Q: The target is a VacJ-like protein from Neisseriaceae: MYFVDRTAVVLKPTARFLEWLKSTDENMPDLTIEQLRANCSVFLVPQFDEPEAVVSYFDERYRQIFEAELAGWDIDKDKWPQDMGLKAFWEFFDIEIHDIVLNMEEAELNITPVFDNMM

The starting nanobody, numbered sequentially, is: QVQLQESGGGLVQAGGSLRLSCATSTHLSDLNAMAWFRQAPGKEREFVAVLNLLIGKTDYANSVKNRFTISRDNAKNTVYLQMNSLKPEDTAVYYCAASRRGRFLFLESAYGNWGQGTQVTVSS

The two are predicted to dock like this:
């Protein structure tokens, strides 16, 4: 069991995100926030002394994170929100910060790019 | 391990239609997604269509949007790809894939189970 030199940040969709996702397909009338939150992304970020630095880390990178999260549910960019600014980002997501990350494995993490092409 | 079997491939004239089927060895309720990918000779395998079985959402590659439709029959544990207005560029081996993931379903890495593929050939 090993400590990891990263902080884990859970990016949690909000009711605003759910509203957007339902708008992309008329056949999802009963989708719930609980179903979305069972499928959150976890971001490994540098360890910071203050939680405000975690928010700033996301502020500086929010556009790529926003696009990745939207693409994770709908790759059709025509369905993405018109307003994809920083304020909209924080309306779509909350964060949950976990400073203790424990790796149970001896092997190094394998990493691959999420994508180079948004289709 | 989930077993997947594609069928319905063949030779068709441009502008024609085919329906592919993918039968699974498990109930569709045990899966989160079923997708179709395709591979033309000398090219990388590419995403075609996905059905998120958990939330019922469909998604399509731009090249097939409005021509292809993914659907399911829960009683038969089968997913379909209806392919209309076929073009020579649609010529490929078509693969069915299954996933227990609910996101990033356009990526090959989201899928742990694959069929053997079925050839679709569209002549001009």
């Amino acid at each position: 069991m090993y400590f990891v030199d990263r902080t884990a940040v859970v990016l949690k969709p909000t009711a605003r995100f759910l509203e957007w996702l339902k708008s992309t397909d008329e056949n999802m009338p009963d989708l719930t926030i609980e179903q979305l939150r069972a499928n959150c992304s976890v971001f490994l970020v540098p360890q910071f002394d203050e939680p405000e630095a975690v928010v700033s880390y996301f502020d500086e990178r929010y556009r790529q994170i926003f696009e990745a999260e939207l693409a994770g549910w709908d790759i059709d960019k025509d369905k993405w929100p018109q307003d994809m600014g920083l304020k909209a980002f924080w309306e779509f997501f909350d964060i949950e910060i976990h400073d203790i990350v424990l790796n149970m494995e001896e092997a190094e993490l394998n990493i691959t790019p999420v994508f180079d092409n948004m289709m | 391990q989930v077993q997947l079997q594609e069928s319905g491939g063949g030779l068709v004239q441009a502008g024609g239609s085919l329906r592919l089927s993918c039968a699974t060895s498990t109930h569709l309720s045990d899966l989160n997604a079923m997708a179709w990918f395709r591979q033309a000779p000398g090219k990388e395998r590419e995403f075609v269509a996905v059905l998120n079985l958990l939330i019922g959402k469909t998604d399509y590659a731009n090249s097939v949007k409005n021509r292809f439709t993914i659907s399911r029959d829960n009683a038969k544990n089968t997913v379909y790809l209806q392919m209309n207005s076929l073009k020579p560029e649609d010529t490929a081996v078509y693969y069915c894939a299954a996933s227990r993931r609910g996101r990033f379903l356009f990526l090959e890495s989201a899928y742990g189970n694959w069929g053997q593929g079925t050839q679709v050939t569209v002549s001009s």

A: All structures and binding outcomes here are computed, not measured.

Q: The first candidate carries I55A and D59E in CDR2. I55 rests on the target's M28, L31 and W73, while D59 touches its I75 near D74. Is predicted binding better or worse?

A: Worse, so the start remains the template, the best design so far. A55 keeps only W73, and E59 still puts negative charge beside D74. Lost hydrophobic packing is a plausible cause.

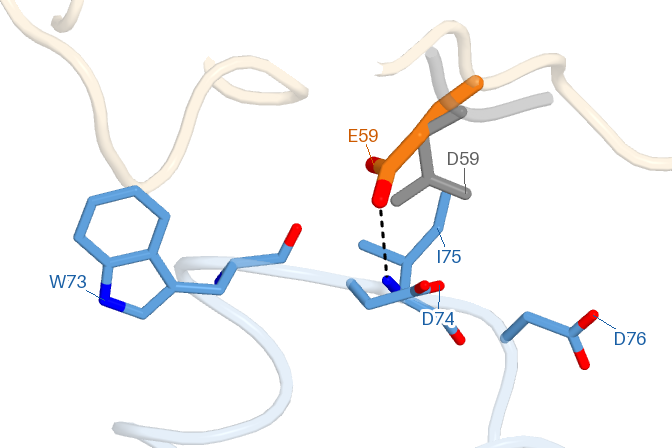
D59E near target D74 and I75, with the old side chain gray, the new one orange and target residues blue. Each close-up shows one of several predicted models, with close polar atoms joined by dashes; a bond that most other predictions lack is treated as absent in the text.

Q: In CDR3, G102 grazes the target's N39 and W73, while R103 hydrogen-bonds to N39 and S41 and salt-bridges E69. Are G102V and R103I likely to hurt?

A: Yes, they likely do. Both new residues pack against the target, but isoleucine makes none of arginine's polar bonds, which probably costs more.

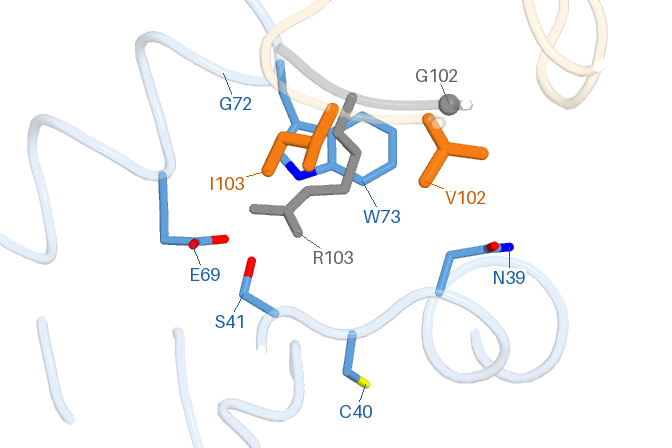
R103I and G102V with target N39, S41 and E69.

Q: Is it correct that D59N with R103K, altering those same contacts around the target's D74 and E69, outperforms the template?

A: Correct, it is predicted to, and becomes the template. K103 preserves arginine's polar bonds, while N59 hydrogen-bonds to D74. Relieving charge repulsion may explain the gain, though neither mutation is isolated.

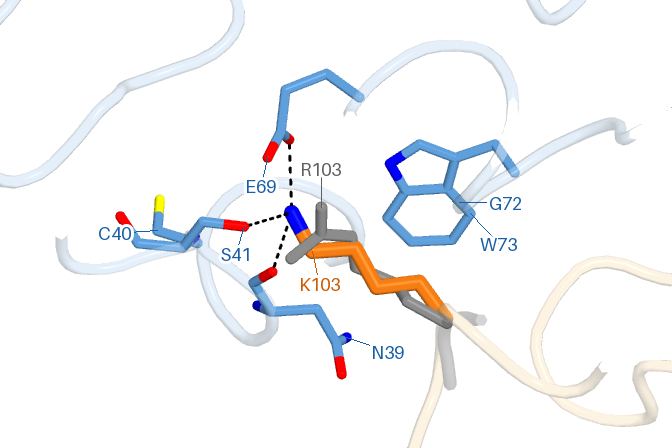
R103K with target N39, S41 and E69.

Q: Next come L54N, K57R, K103R and L107F. Both leucines barely reach the target, K57 bonds to its T24 and D74, and K103 to N39, S41 and E69. Might binding be poorer?

A: Yes, far poorer binding is expected. The arginines keep those bonds and F107 meets the target's F115, but the binder's N59 loses its D74 hydrogen bond and I75 packing. No single culprit emerges.

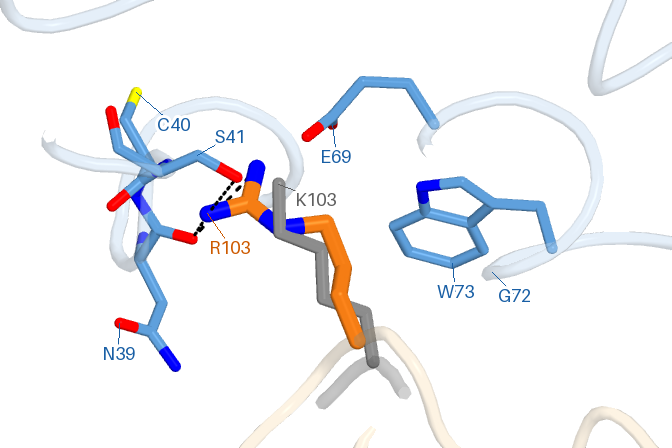
K103R with target N39, S41 and E69.

Q: I55 sits against the target's M28, L31 and W73, and F106 against I75 and F115. Is binding better or worse with I55Y and F106L?

A: Far worse in the prediction, with no reliable placement of the binder. Tyrosine may crowd its hydrophobic patch, but there are no trustworthy contacts to check.

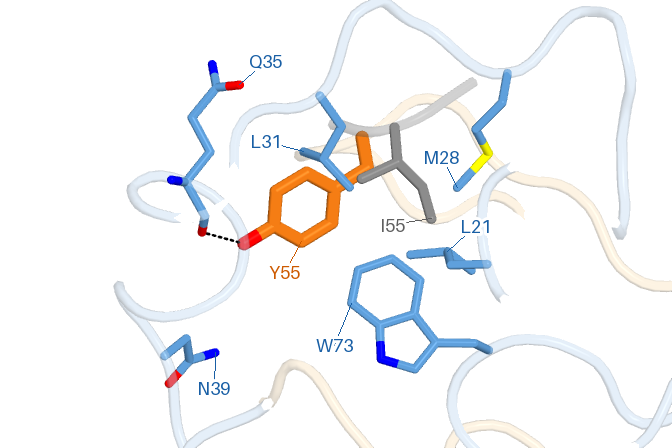
I55Y with target M28, L31 and W73.

Q: Would R100N, G102P, F104Y and F106Y hurt? R100 has no lasting contact, G102's backbone bonds to the target's N39, F104 lies on A68, G72 and V114, and F106 on I75 and F115.

A: No, they should help, and all enter the template. N100 stays unengaged and P102 packs on N39. Y104 adds hydrogen bonds to E69 and the A68 backbone, and Y106 to the V114 backbone. The hydroxyls plausibly anchor the rings, and proline may stiffen the loop.

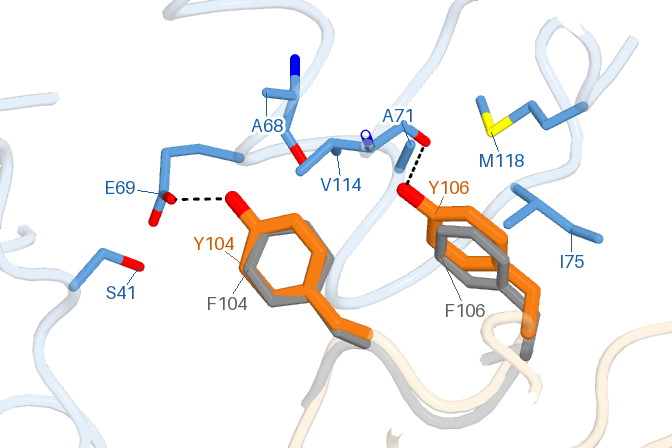
F104Y and F106Y with target A68, E69, I75 and V114.

Q: Y104 now bonds to the target's A68 and E69, while L107 skims P113 and V114. Does Y104F with L107F outperform the template?

A: No, it is predicted to fall far short. F107 gains packing on V114 and N117, but F104 loses both hydroxyl bonds and its V114 contact. Either mutation could be responsible.

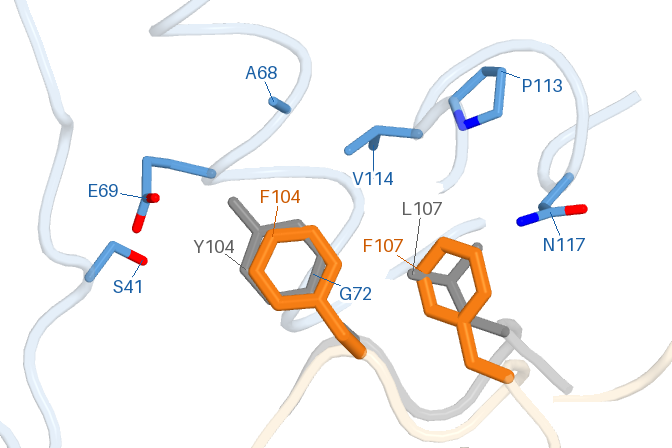
Y104F and L107F with target A68, E69, V114 and N117.

Q: Might Y104W with Y106V bind more poorly? Besides Y104's bonds, this affects Y106, which touches the target's A71, I75, M118 and V114 backbone.

A: Yes, poorer binding is expected. W104 packs more widely, reaching A71 and M118, while V106 retains only I75. Extra bulk apparently cannot offset the lost hydrogen bonds and smaller residue at 106.

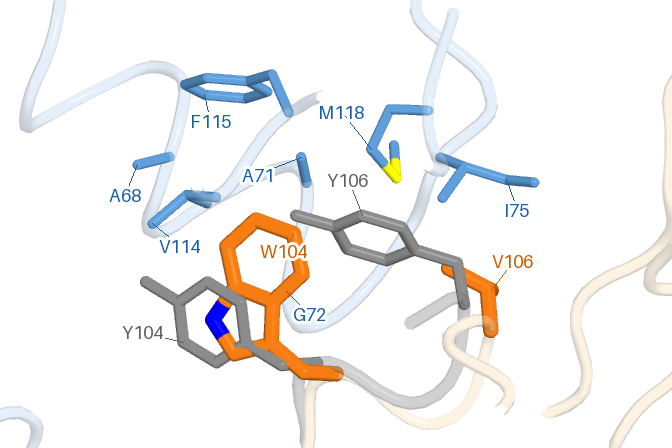
Y104W and Y106V with target A68, A71, I75 and M118.

Q: Is binding better or worse with Y104R and L105V, replacing the ring on the target's A68, G72 and V114 and a leucine that brushes G72?

A: Far worse, as modelled. R104 bonds to S41, A68 and E69 but leaves V114, while V105 still only brushes G72. Polar bonds seem a poor substitute for aromatic packing here.

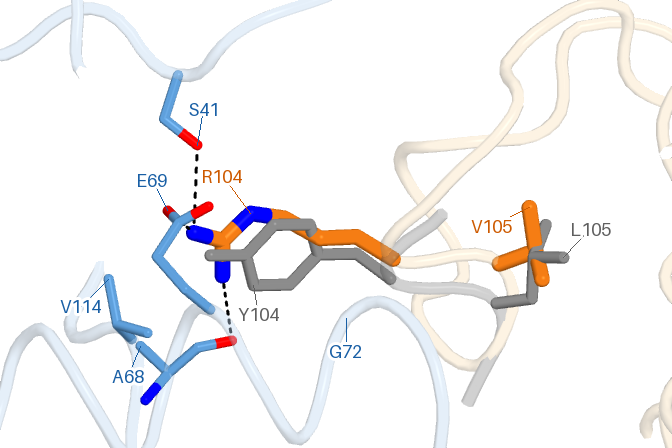
Y104R and L105V with target S41, E69 and G72.

Q: Are Y104F and S109G likely to hurt? Y104's hydroxyl engages the target's A68 and E69, and S109 hardly touches T112.

A: Yes, they likely do. F104 keeps its packing without the hydroxyl bonds, and G109 makes no stable contact. This points to the hydroxyl, although glycine could also loosen the loop.

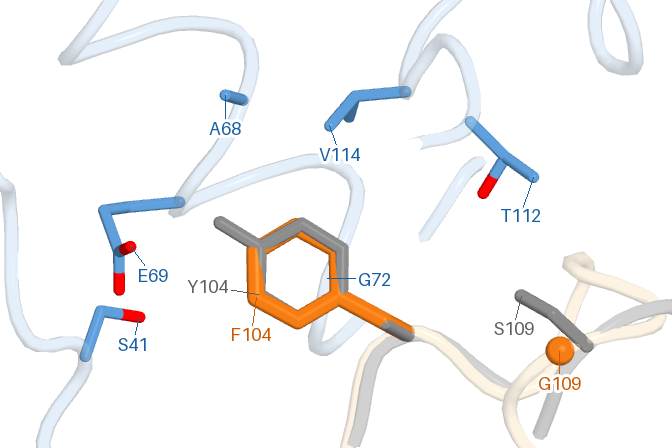
Y104F and S109G with target A68, E69 and T112.

Q: K103 bonds to the target's N39, S41 and E69, and Y106 to its V114 backbone. Is it correct that K103R with Y106F beats the template?

A: Incorrect; it is predicted to underperform. R103 keeps the same bonds, while F106 still covers A71 and I75 but loses the V114 bond, a possible cause.

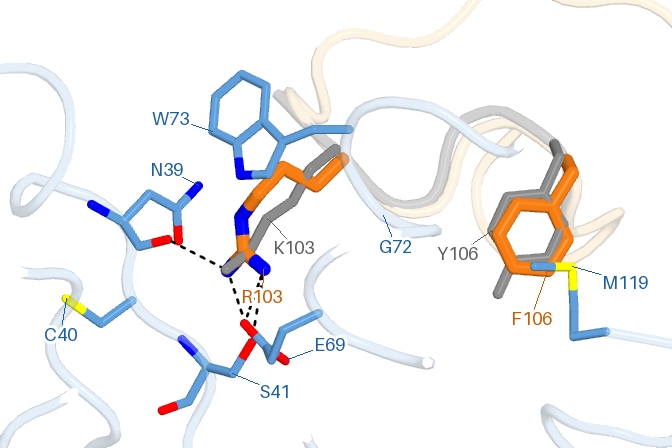
K103R and Y106F with target N39, S41 and E69.

Q: Might N59G with K103E bind more poorly, given that N59 holds the target's D74 and I75, and K103 pairs with its E69?

A: Yes, far poorer binding is expected, and the docking is uncertain. Glutamate would presumably repel E69, and glycine has no side chain to offer D74.

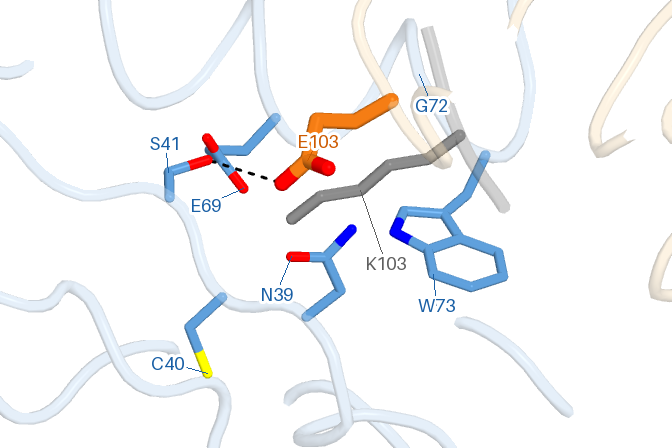
K103E with target N39, S41 and E69.

Q: G56 lies at the fringe of the target's D25, N27 and P29, and L107 at that of P113 and V114. Better or worse with G56N and L107F?

A: Far worse, by prediction. N56 stays peripheral, while F107 packs on V114, N117 and M118. The new contacts don't explain the drop, but every candidate with F107 has fared badly.

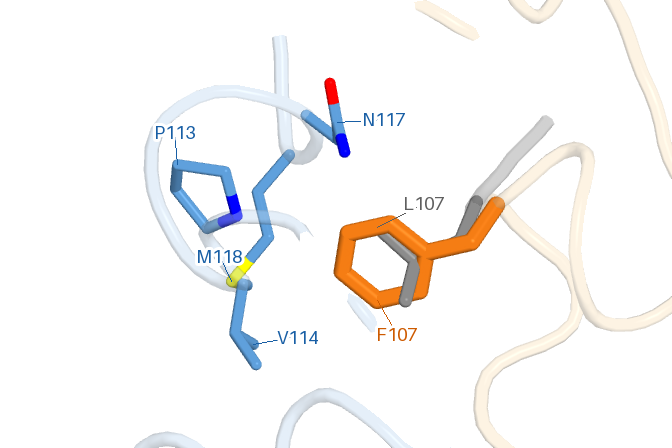
L107F with target V114, N117 and M118.

Q: Would Y104K and L107V hurt, replacing the ring bonded to the target's A68 and E69 and the leucine near its V114?

A: Yes, likely severely; no dependable pose emerges. Lysine could in principle pair with E69, but it lacks the flat ring this surface seems to favor.

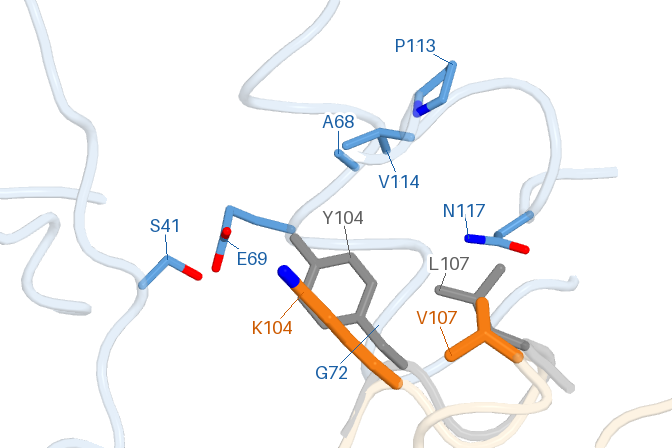
Y104K and L107V with target A68, E69 and V114.

Q: I55 contacts the target's M28, L31 and W73, and Y104 spans A68, G72 and V114. Does I55V with Y104I outperform the template?

A: No, its predicted binding is far weaker. V55 keeps all its partners, whereas I104 only grazes G72 and loses the hydrogen bonds, making Y104I the likelier cause.

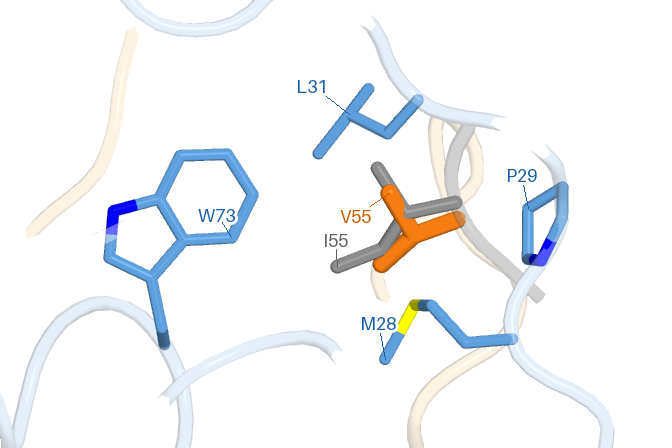
I55V with target M28, L31 and W73.

Q: Consider K103R, Y104R, Y106R and S109F. The first three positions grip the target's E69, G72 and I75, while S109 skims T112. Might binding be poorer?

A: Yes, far poorer binding is expected, with no credible pose. Crowding arginines together while removing both tyrosines probably spoils the loop's fit.

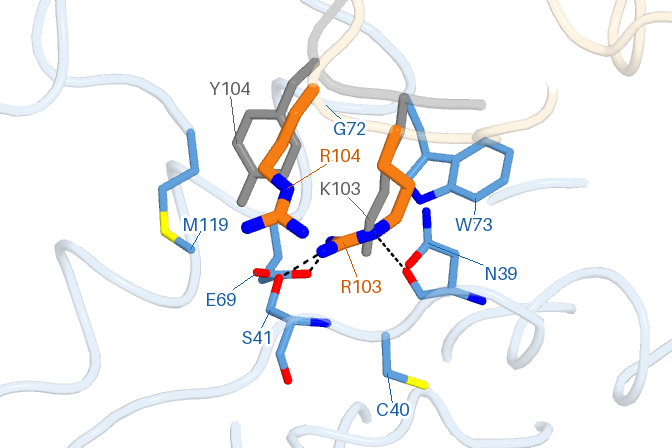
K103R and Y104R with target S41, E69 and G72.

Q: N32 in CDR1 has no persistent contact, and G56 barely meets the target's D25, N27 and P29. Better or worse with N32D and G56N?

A: Better in the prediction, so both join the template. N56 packs on P29, while D32 stays unengaged. That modest change doesn't fully explain the gain, but it suggests F107 caused the earlier drop with G56N.

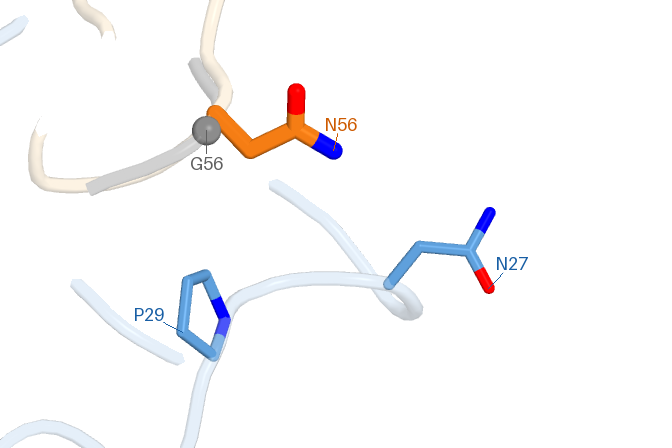
G56N with target N27 and P29.

Q: Which design is best overall?

A: This last candidate, confidently modelled and predicted to bind far better than the start, carries N32D, G56N, D59N, R100N, G102P, R103K, F104Y and F106Y: QVQLQESGGGLVQAGGSLRLSCATSTHLSDLDAMAWFRQAPGKEREFVAVLNLLINKTNYANSVKNRFTISRDNAKNTVYLQMNSLKPEDTAVYYCAASNRPKYLYLESAYGNWGQGTQVTVSS

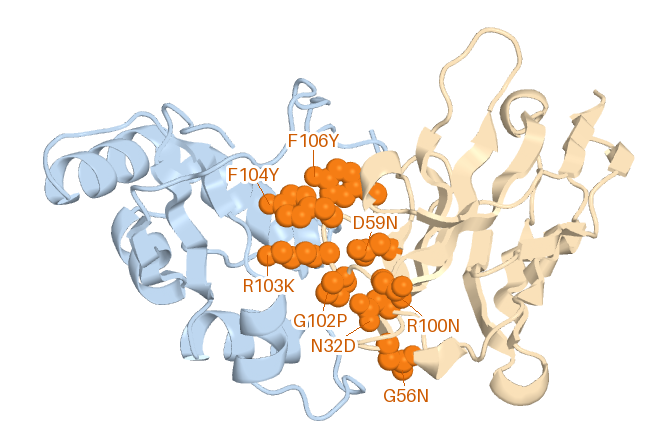
The final complex, with the target pale blue, the binder pale orange and side chains differing from the start as orange spheres.

Q: What does this target want from a binder?

A: In CDR3, the predictions favor a positive residue at 103, probably lysine, for the target's N39, S41 and E69. They favor tyrosine at 104, its ring on A68, G72 and V114 and its hydroxyl reaching E69. Tyrosine also suits 106, against A71 and I75, though its V114 bond is absent from the final model.

In CDR2, they favor a branched hydrophobic residue at 55 for the target's M28, L31 and W73, lysine at 57 for T24 and D74, and neutral asparagine at 59 for D74 and I75.

They disfavor acidic residues facing the target's E69 or D74, nonaromatic residues at binder position 104, and phenylalanine at 107. Because the mutations always came in groups, each single-position preference remains an inference.